Mutations in a nanobody designed against a Synechococcales PIN domain protein

The target was a PIN domain-containing protein from Synechococcales: MERKRLVLDANILIRGCFGRRVRAVLADHADQADFFVAQAAFSEASRYVADLAGRRGLDAAVCTEALHSLLSIVQVVDDELLEHARDEALARIRDPEDWPTLALSLQLECAVWTEDQDFFGTGVATWTCATVERYLRG

The starting binder was this nanobody, numbered sequentially along its chain: EVKLVESGGGLVQPGGSLRLSCAASGSILSLLDVGWYRQTPGKQRDLVADILFDGSIYYGDSVKGRFTISRDNTKNTVYLQMNSLKPEDTAVYYCYGRKRITRGYWGQGTQVTVSS

Folding the sequences together gives this model.
């Protein structure tokens, strides 16, 4: 059986830090699927986690550890790998800040896991938390 | 794109109660956090309470035990129930939501005045 590929955006990665749904999906499908995130999206998630820890008086080290624990399943892809798809991604995406995630999807020829409709109409398939397991199982 | 609209502010006596509402248009499911800030003239906006996408809640120290935040996903609305109000709670209250670290949405603000 050919392994499925899925690119996560920063929002989904952050949800994996603080909720159970994303983390459970990753764990349940790690043996049959490959999960990826752009370096820029991981950096964005790191900044969000640090900001939230500061705003809520949480232990920043604990929150950072939660984010990094996802890397046992999710592979970070360096920005250098994305350069060949950069111009195409920028031409398709509504929010320029999402170009690295779209470029990674284009480069790997796989879908994006996101709650954000900014990826709609870009020519790549999208899956939400509510729908992603239909893709992964099926 | 999300738009946030507050309501429920007004004038109330010390010890009284108010309930603020924040109605979202667009998809509240895309927000990582949503909550309430307040601001008095000449000061920065202070976090009052927020709720994450997973339902976890935070309260500022000055409002713990008196204020309750809740979210109704079917109505795309966040509420702030304010009890045992004090003159120090007088402020403009803003609803705030954030889709990503660089993209946040503010409501217009609603005035709460607690007057003895």
């Amino acid at each position: 059986m050919e392994r499925k590929r899925l690119v996560l955006d920063a929002n989904i990665l952050i949800r994996g830090c603080f909720g159970r749904r994303v983390r459970a999906v990753l764990a349940d499908h790690a043996d049959q699927a490959d999960f990826f995130v752009a370096q820029a999206a991981f950096s964005e998630a790191s900044r969000y986690v640090a900001d939230l820890a500061g705003r809520r008086g949480l232990d920043a080290a604990v929150c950072t550890e939660a984010l990094h624990s996802l890397l046992s399943i999710v592979q970070v892809v360096d920005d250098e790998l994305l350069e060949h798809a950069r111009d195409e991604a920028l031409a398709r995406i509504r929010d320029p800040e999402d170009w690295p995630t779209l470029a990674l999807s284009l480069q790997l020829e796989c879908a994006v896991w996101t709650e954000d409709q900014d990826f709609f109409g870009t020519g790549v398939a999208t899956w939400t938390c509510a729908t992603v397991e239909r893709y992964l199982r099926g | 794109e999300v738009k946030l609209v507050e309501s429920g502010g007004g004038l109330v006596q010390p010890g009284g109660s108010l309930r603020l509402s924040c109605a979202a248009s667009g998809s509240i499911l895309s927000l990582l956090d949503v909550g309430w800030y307040r601001q008095t003239p000449g000061k920065q906006r202070d976090l009052v309470a927020d709720i994450l996408f997973d339902g976890s809640i935070y309260y500022g120290d000055s409002v713990k035990g008196r204020f309750t935040i809740s979210r109704d996903n079917t109505k795309n609305t966040v509420y702030l129930q304010m009890n045992s109000l004090k003159p120090e709670d007088t402020a403009v209250y803003y609803c705030y939501g954030r889709k990503r670290i660089t993209r946040g949405y503010w409501g217009q603000g609603t005035q709460v005045t607690v007057s003895s």

Every structure and every effect on binding described here came from computation, and none was measured in an experiment.

The first mutant, T102S, was examined for binding to the target, and the predicted result was parity with the starting design. Binder Thr102, in CDR3, hydrogen-bonded to target Glu97, and serine kept that bond, presumably because it offered the same hydroxyl group. Binder Lys99 lost its backbone hydrogen bond to target Asn11 at no evident cost. The starting design remained the best design so far.

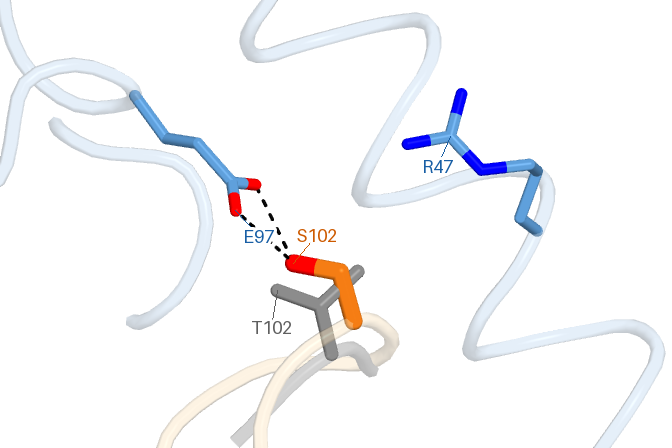
T102S is shown with the old side chain in gray, the new one in orange, and target Arg47 and Glu97 in blue. Throughout, dashed lines are the polar contacts of just the one model drawn; the text counts only contacts that most of the models share.

Carrying S30N+D33M+K99Y, the nanobody was predicted to be a far weaker binder than the best design so far. In CDR1, the backbone of Ser30 had hydrogen-bonded to target Asn11, while Asp33 had made a hydrogen bond to target Tyr48 and a salt bridge with target Arg55. In CDR3, Lys99 had paired with target Asp116 and Asp118. The mutant could not be placed reliably on the target, so its contacts were unknown. Removing complementary charges from both loops was a plausible cause, but no single mutation could be blamed, and none was kept.

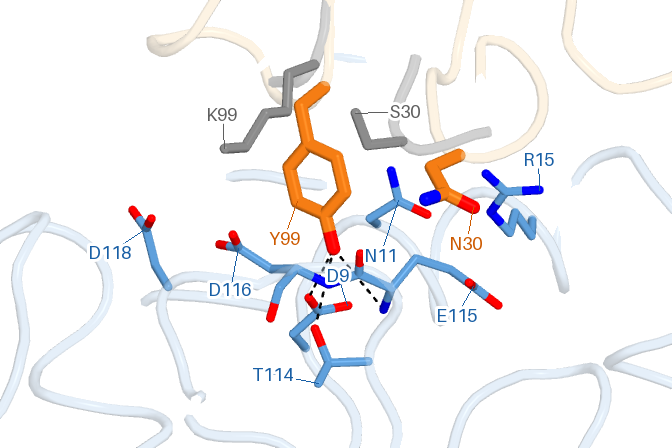
K99Y and S30N are shown with nearby target residues, including Asn11, Arg15, Asp116 and Asp118.

Introducing L32Y into the binder decreased its predicted affinity for the target. Leu32, in CDR1, had nestled against target Asn11, Ile14 and Tyr48, whereas the tyrosine found no stable contact and the binder shifted. Binder Leu29 and Ser30 lost their backbone hydrogen bonds to target Arg15 and Asn11. Binder Phe53 left target Phe18 for Asn11 and Tyr48, and binder Asp33 also came to rest against that tyrosine. The site probably had room for leucine but not for a larger, rigid ring, and Leu32 stayed.

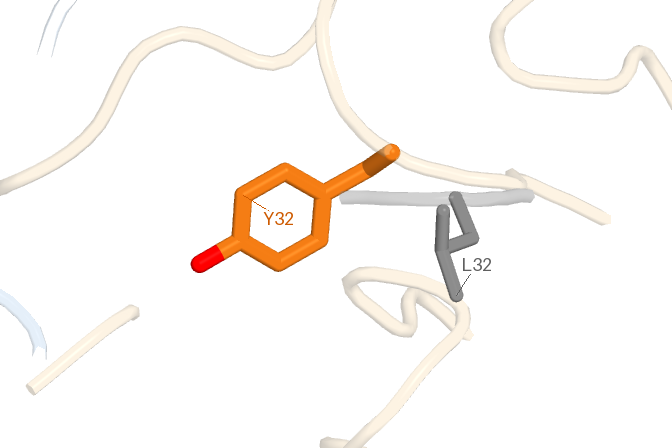
L32Y is shown with the old binder laid onto the new pose and no target residue near enough to be drawn.

The predicted effect of I51V was that binding got neither stronger nor weaker. Ile51, in CDR2, only grazed target Arg56, and valine did the same. Removing a methyl group from a residue so little involved in the interface seemed to matter little, and the mutation was not carried forward.

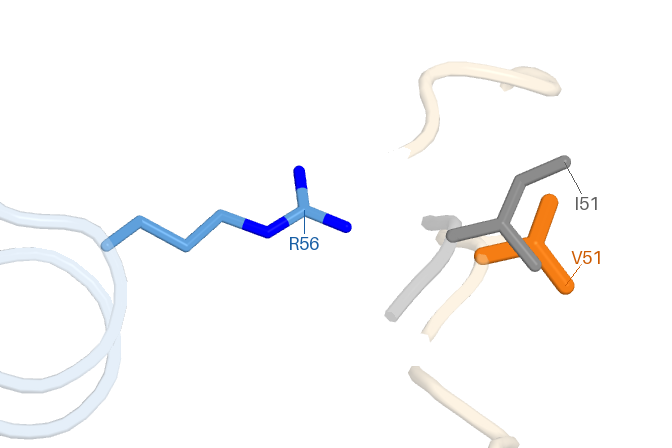
I51V is shown with target Arg56.

The D50S mutant came out as likely to bind more loosely than the best design so far, according to the prediction. Asp50, in CDR2, had formed salt bridges with target Arg55 and Arg56, while serine made only marginal contact with Arg56. Binder Asp33 also lost its bridge to target Arg55, binder Lys99 its backbone bond to target Asn11, and binder Ile101 its packing against target Glu44. New contact between binder Leu32 and target Arg15 did not compensate. The adjacent target arginines appeared to favor a negative charge opposite them, and Asp50 was retained.

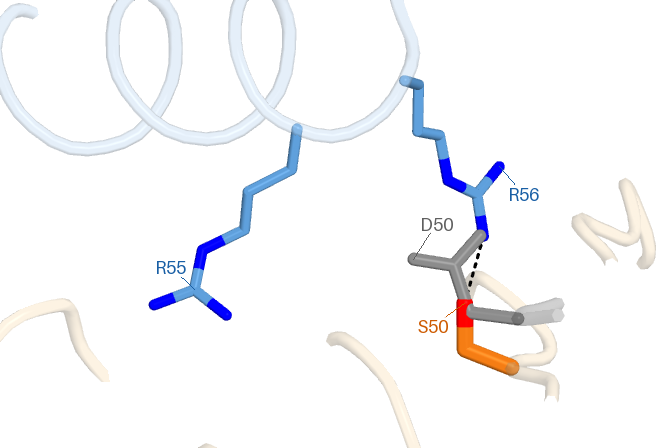
D50S is shown with target Arg55 and Arg56.

In the model, D33N+D54T+K99R made the nanobody bind the target far worse. No dependable bound arrangement emerged. Asparagine removed the charge with which binder Asp33 had engaged target Arg55. Arginine preserved the charge that binder Lys99 had offered to target Asp116 and Asp118, but in a bulkier group. Asp54, in CDR2, had merely brushed target Phe18 and Gly19. The earlier contacts made positions 33 and 99 the likelier sources of the loss, although the mutations were not separated. All were dropped.

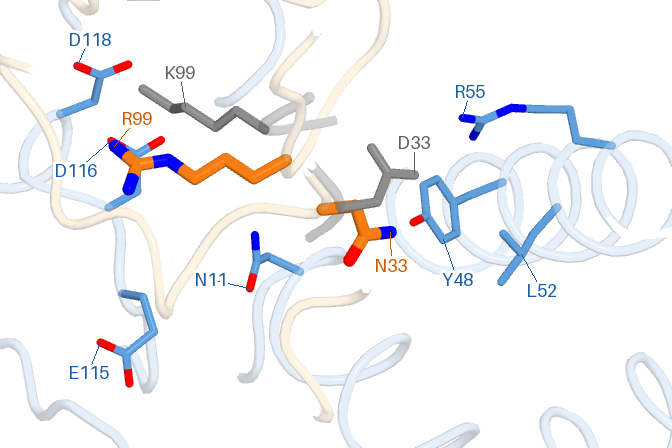
K99R and D33N are shown on the earlier design's pose, with target residues including Tyr48, Arg55, Asp116 and Asp118.

When the S30D mutant was examined, its computed binding was level with that of the best design so far. Binder Ser30 had made a backbone hydrogen bond to target Asn11, and the aspartate lay against target Gln117 instead. The backbone bonds from binder Leu29 to target Arg15 and from binder Lys99 to target Asn11 also disappeared. The contacts did not explain why these losses cost so little. Ser30 was kept.

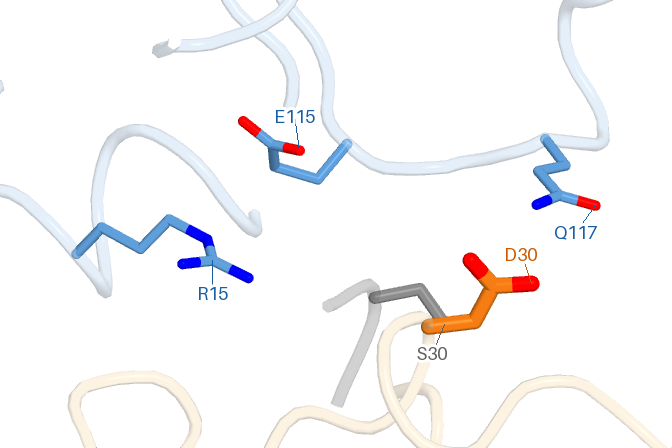
S30D is shown with target Arg15, Glu115 and Gln117.

With K99L+R100S+I101L, the nanobody was expected to be a much weaker binder than the best design so far. These CDR3 residues had faced a strongly acidic surface. Binder Lys99 had bridged to target Asp116 and Asp118, and binder Arg100 to target Glu44, Asp95, Glu97 and Asp98. Binder Ile101 had rested on the target helix bearing Glu44, Arg47, Tyr48 and Asp51. The mutant had no well-defined position on the target. The loss of both positive charges was the most natural reading, though the altered shape at position 101 could have contributed. The original loop was retained.

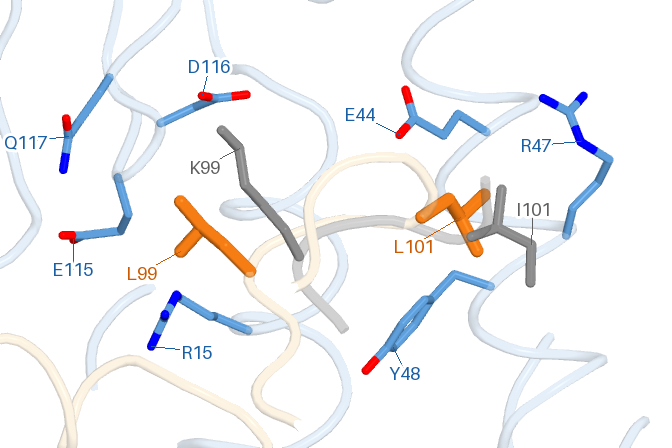
K99L and I101L are shown with target residues including Glu44, Arg47, Tyr48 and Asp116.

Introducing I57T increased the binder's predicted affinity for the target. This CDR2 position sat at the fringe of the interface, in only glancing contact with target Arg56 as either isoleucine or threonine. The contact gained was elsewhere, between binder Leu32 and target Arg15. Threonine kept the branched shape in a smaller, more polar form and might have let the loops settle differently, but the local contacts did not explain the gain. The I57T mutant became the best design so far.

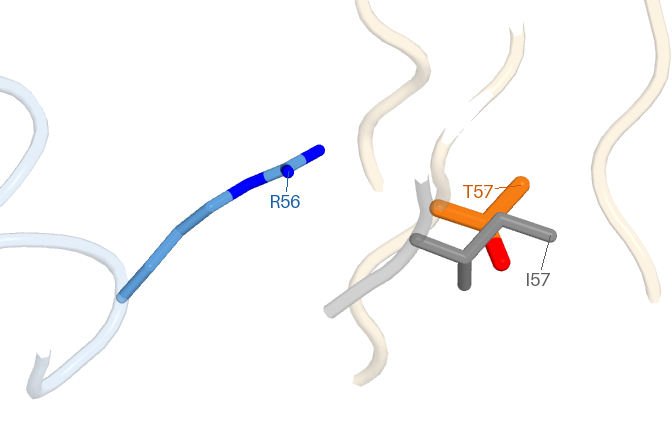
I57T is shown with target Arg56.

The expected effect of D33E, added to I57T, was that binding got stronger. Like the aspartate, binder Glu33 hydrogen-bonded to target Tyr48 and formed a salt bridge with target Arg55, but it also packed against target Tyr48 and Leu52. Binder Asp50 gave up its bridge to target Arg55 and kept the one to Arg56. The extra methylene probably let the acid reach its partners more comfortably while covering some nonpolar surface. The design with D33E+I57T became the best design so far.

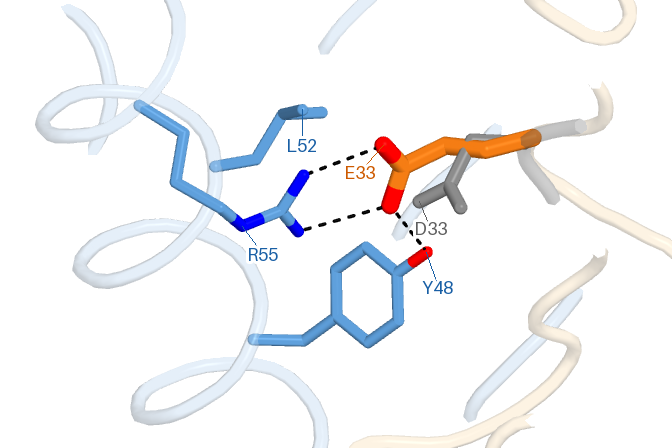
D33E is shown with target Tyr48, Leu52 and Arg55.

On this new background, D50S gave a binder predicted to be looser than the best design so far. The salt bridge from binder Asp50 to target Arg56 became a hydrogen bond from serine, and binder Glu33 no longer lay against target Leu52. Serine had now fallen short with either acid at position 33, which suggested that a neutral hydroxyl could not replace the charge at position 50. Asp50 again stayed.

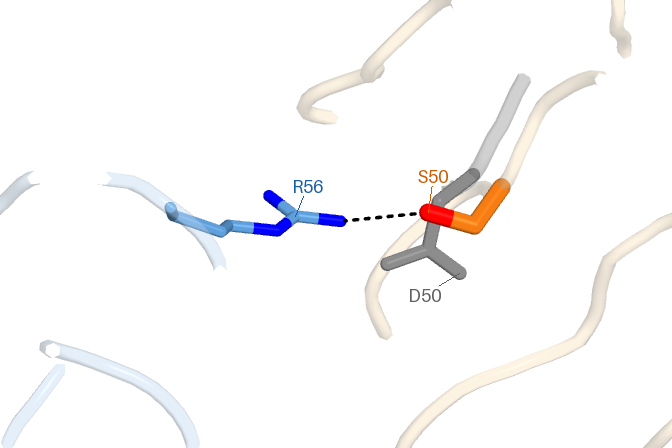
D50S is shown with target Arg56.

L29H+R98E+K99N made the nanobody bind much worse in the prediction. In CDR1, His29 preserved the backbone hydrogen bond that leucine had made to target Arg15. In CDR3, Glu98 still leaned on target Tyr48 but lacked the salt bridge from arginine to target Asp51. Binder Asn99 kept the backbone bond to target Asn11 but not the bridges from lysine to target Asp116 and Asp118. Binder Leu32, Glu33 and Ile101 also lost packing against target Arg15, Leu52 and Asp51, respectively. Binder Arg98 had been close to the like-charged target Arg55, yet any relief from reversing its charge was apparently outweighed. The broken salt bridges were the probable cause, with each mutation's share unresolved, and the set was discarded.

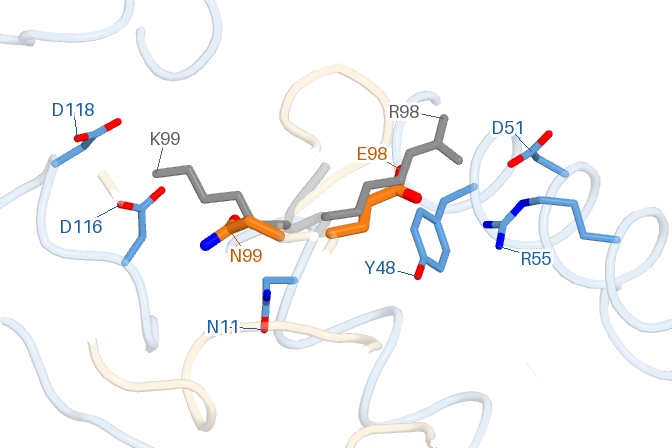
K99N and R98E are shown with target Asn11, Tyr48, Asp51, Arg55, Asp116 and Asp118.

For the I101F mutant, the computed result was binding about equal to that of the best design so far. The CDR3 phenylalanine covered the same target residues as isoleucine, namely Glu44, Arg47, Tyr48 and Asp51, and added a backbone hydrogen bond to Glu44. This helix face seemed to accept a larger hydrophobic side chain without rewarding it. The best design so far was unchanged.

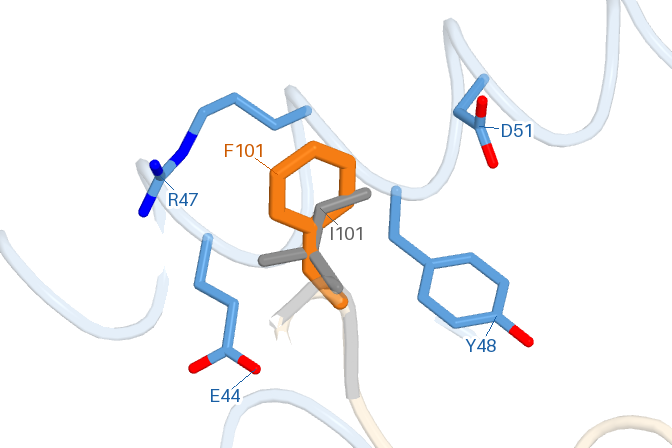
I101F is shown with target Glu44, Arg47, Tyr48 and Asp51.

Carrying S30T+E33Y+I51T, the nanobody was modelled as a weaker binder than the best design so far. Binder Thr30 reproduced the contacts of serine with target Asn11 and Glu115, and binder Thr51 remained at the edge of target Arg56. Binder Tyr33 hydrogen-bonded to and lay against target Arg55, giving up the glutamate's salt bridge and its contacts with target Tyr48 and Leu52. Binder Leu29 and Phe53 gained packing against target Glu115 and Ile14, and binder Arg98 gained a backbone bond to target Tyr48. Meanwhile, binder Phe53, Tyr58 and Lys99 lost their respective contacts with target Gly19, Arg56 and Asn11. The missing charge at position 33 was the leading suspect, though it was not tested alone. None of these mutations was kept.

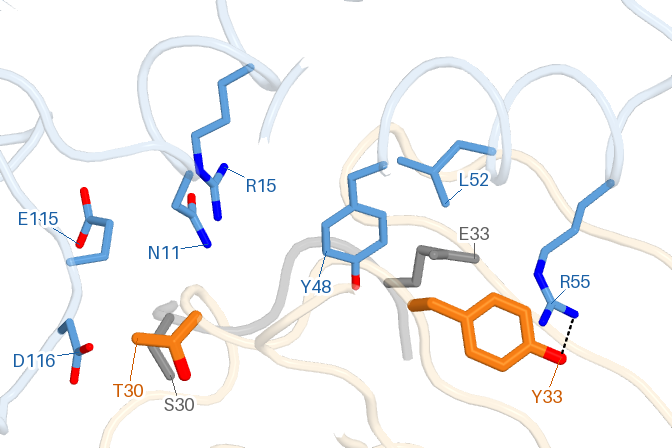
E33Y and S30T are shown with target residues including Asn11, Tyr48, Leu52, Arg55 and Glu115.

Introducing D54N+I101F+T102S raised the predicted affinity above that of the best design so far. Binder Asp54 had only skimmed target Phe18 and Gly19, whereas Asn54 hydrogen-bonded to the backbone of Phe18, plausibly because an amide can donate a hydrogen bond where a carboxylate cannot. Binder Phe101 again kept the helix packing and added a backbone bond to target Glu44. Binder Ser102 held the hydrogen bond to target Glu97 without the threonine's packing, and binder Glu33 lost contact with target Leu52. I101F and T102S had each been neutral alone, the latter on the starting design. That pointed toward D54N, but it was never isolated, and the mutations might have acted together. All three were kept.

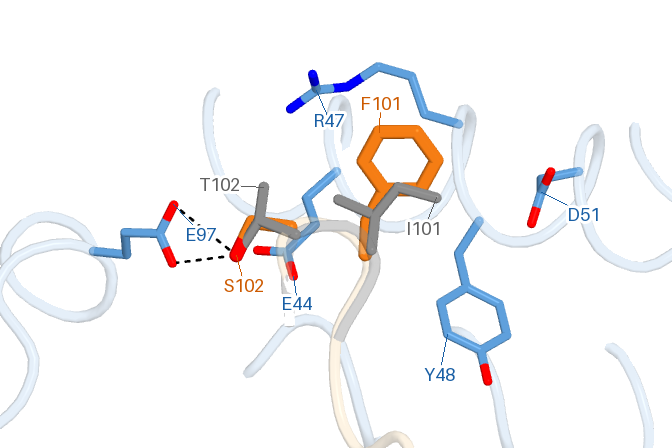
I101F and T102S are shown with target Glu44, Arg47, Tyr48, Asp51 and Glu97.

The best design overall carried D33E+D54N+I57T+I101F+T102S. It had a well-defined modelled interface and was predicted to bind far better than the starting nanobody.

Its sequence was: EVKLVESGGGLVQPGGSLRLSCAASGSILSLLEVGWYRQTPGKQRDLVADILFNGSTYYGDSVKGRFTISRDNTKNTVYLQMNSLKPEDTAVYYCYGRKRFSRGYWGQGTQVTVSS

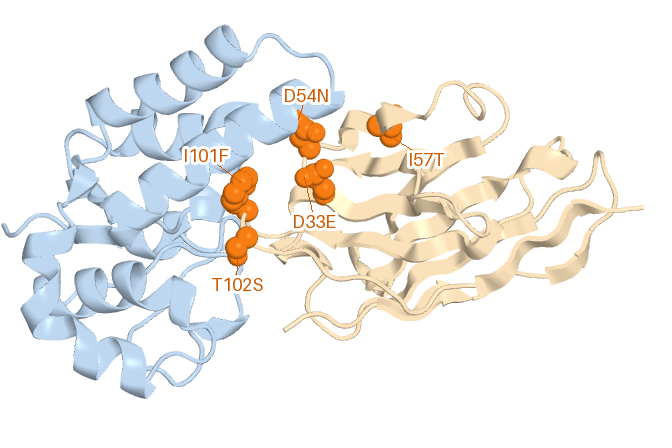
The whole final complex is shown with the target in pale blue, the binder in pale orange, and the side chains that differ from the start as orange spheres.

Taken together, the predictions favored a binder that matched the target's charges on both its acidic and its basic surfaces. In CDR3, this meant Arg98 opposite target Asp51, Lys99 opposite target Asp116 and Asp118, and Arg100 among target Glu44, Asp95, Glu97 and Asp98. Binder Arg103 also paired with target Asp95 but was never varied. Against target Arg55 and Arg56, the predictions favored acids at binder positions 33 and 50, with glutamate preferred to aspartate at 33.

Around these charges, the favored design had a compact aliphatic Leu32 against target Asn11, Ile14, Arg15 and Tyr48, an asparagine at binder position 54 beside the backbone of target Phe18, and a threonine at 57 whose benefit was unexplained. Binder position 101 accepted isoleucine or phenylalanine, and 102 accepted threonine or serine as a hydroxyl partner for target Glu97. Binder Leu52, Phe53, Ser56 and Tyr58 supplied further, untested CDR2 contacts, while positions 30 and 51 tolerated the single mutations tried.

The predictions argued against a bulky tyrosine at binder position 32 and against trading the acid at 50 for serine. Less directly, since the evidence came from combined mutations, they argued against neutral residues at 33 and against disturbing the basic run from 98 to 100. Every mutant that replaced Lys99, even with arginine, was predicted to bind far worse.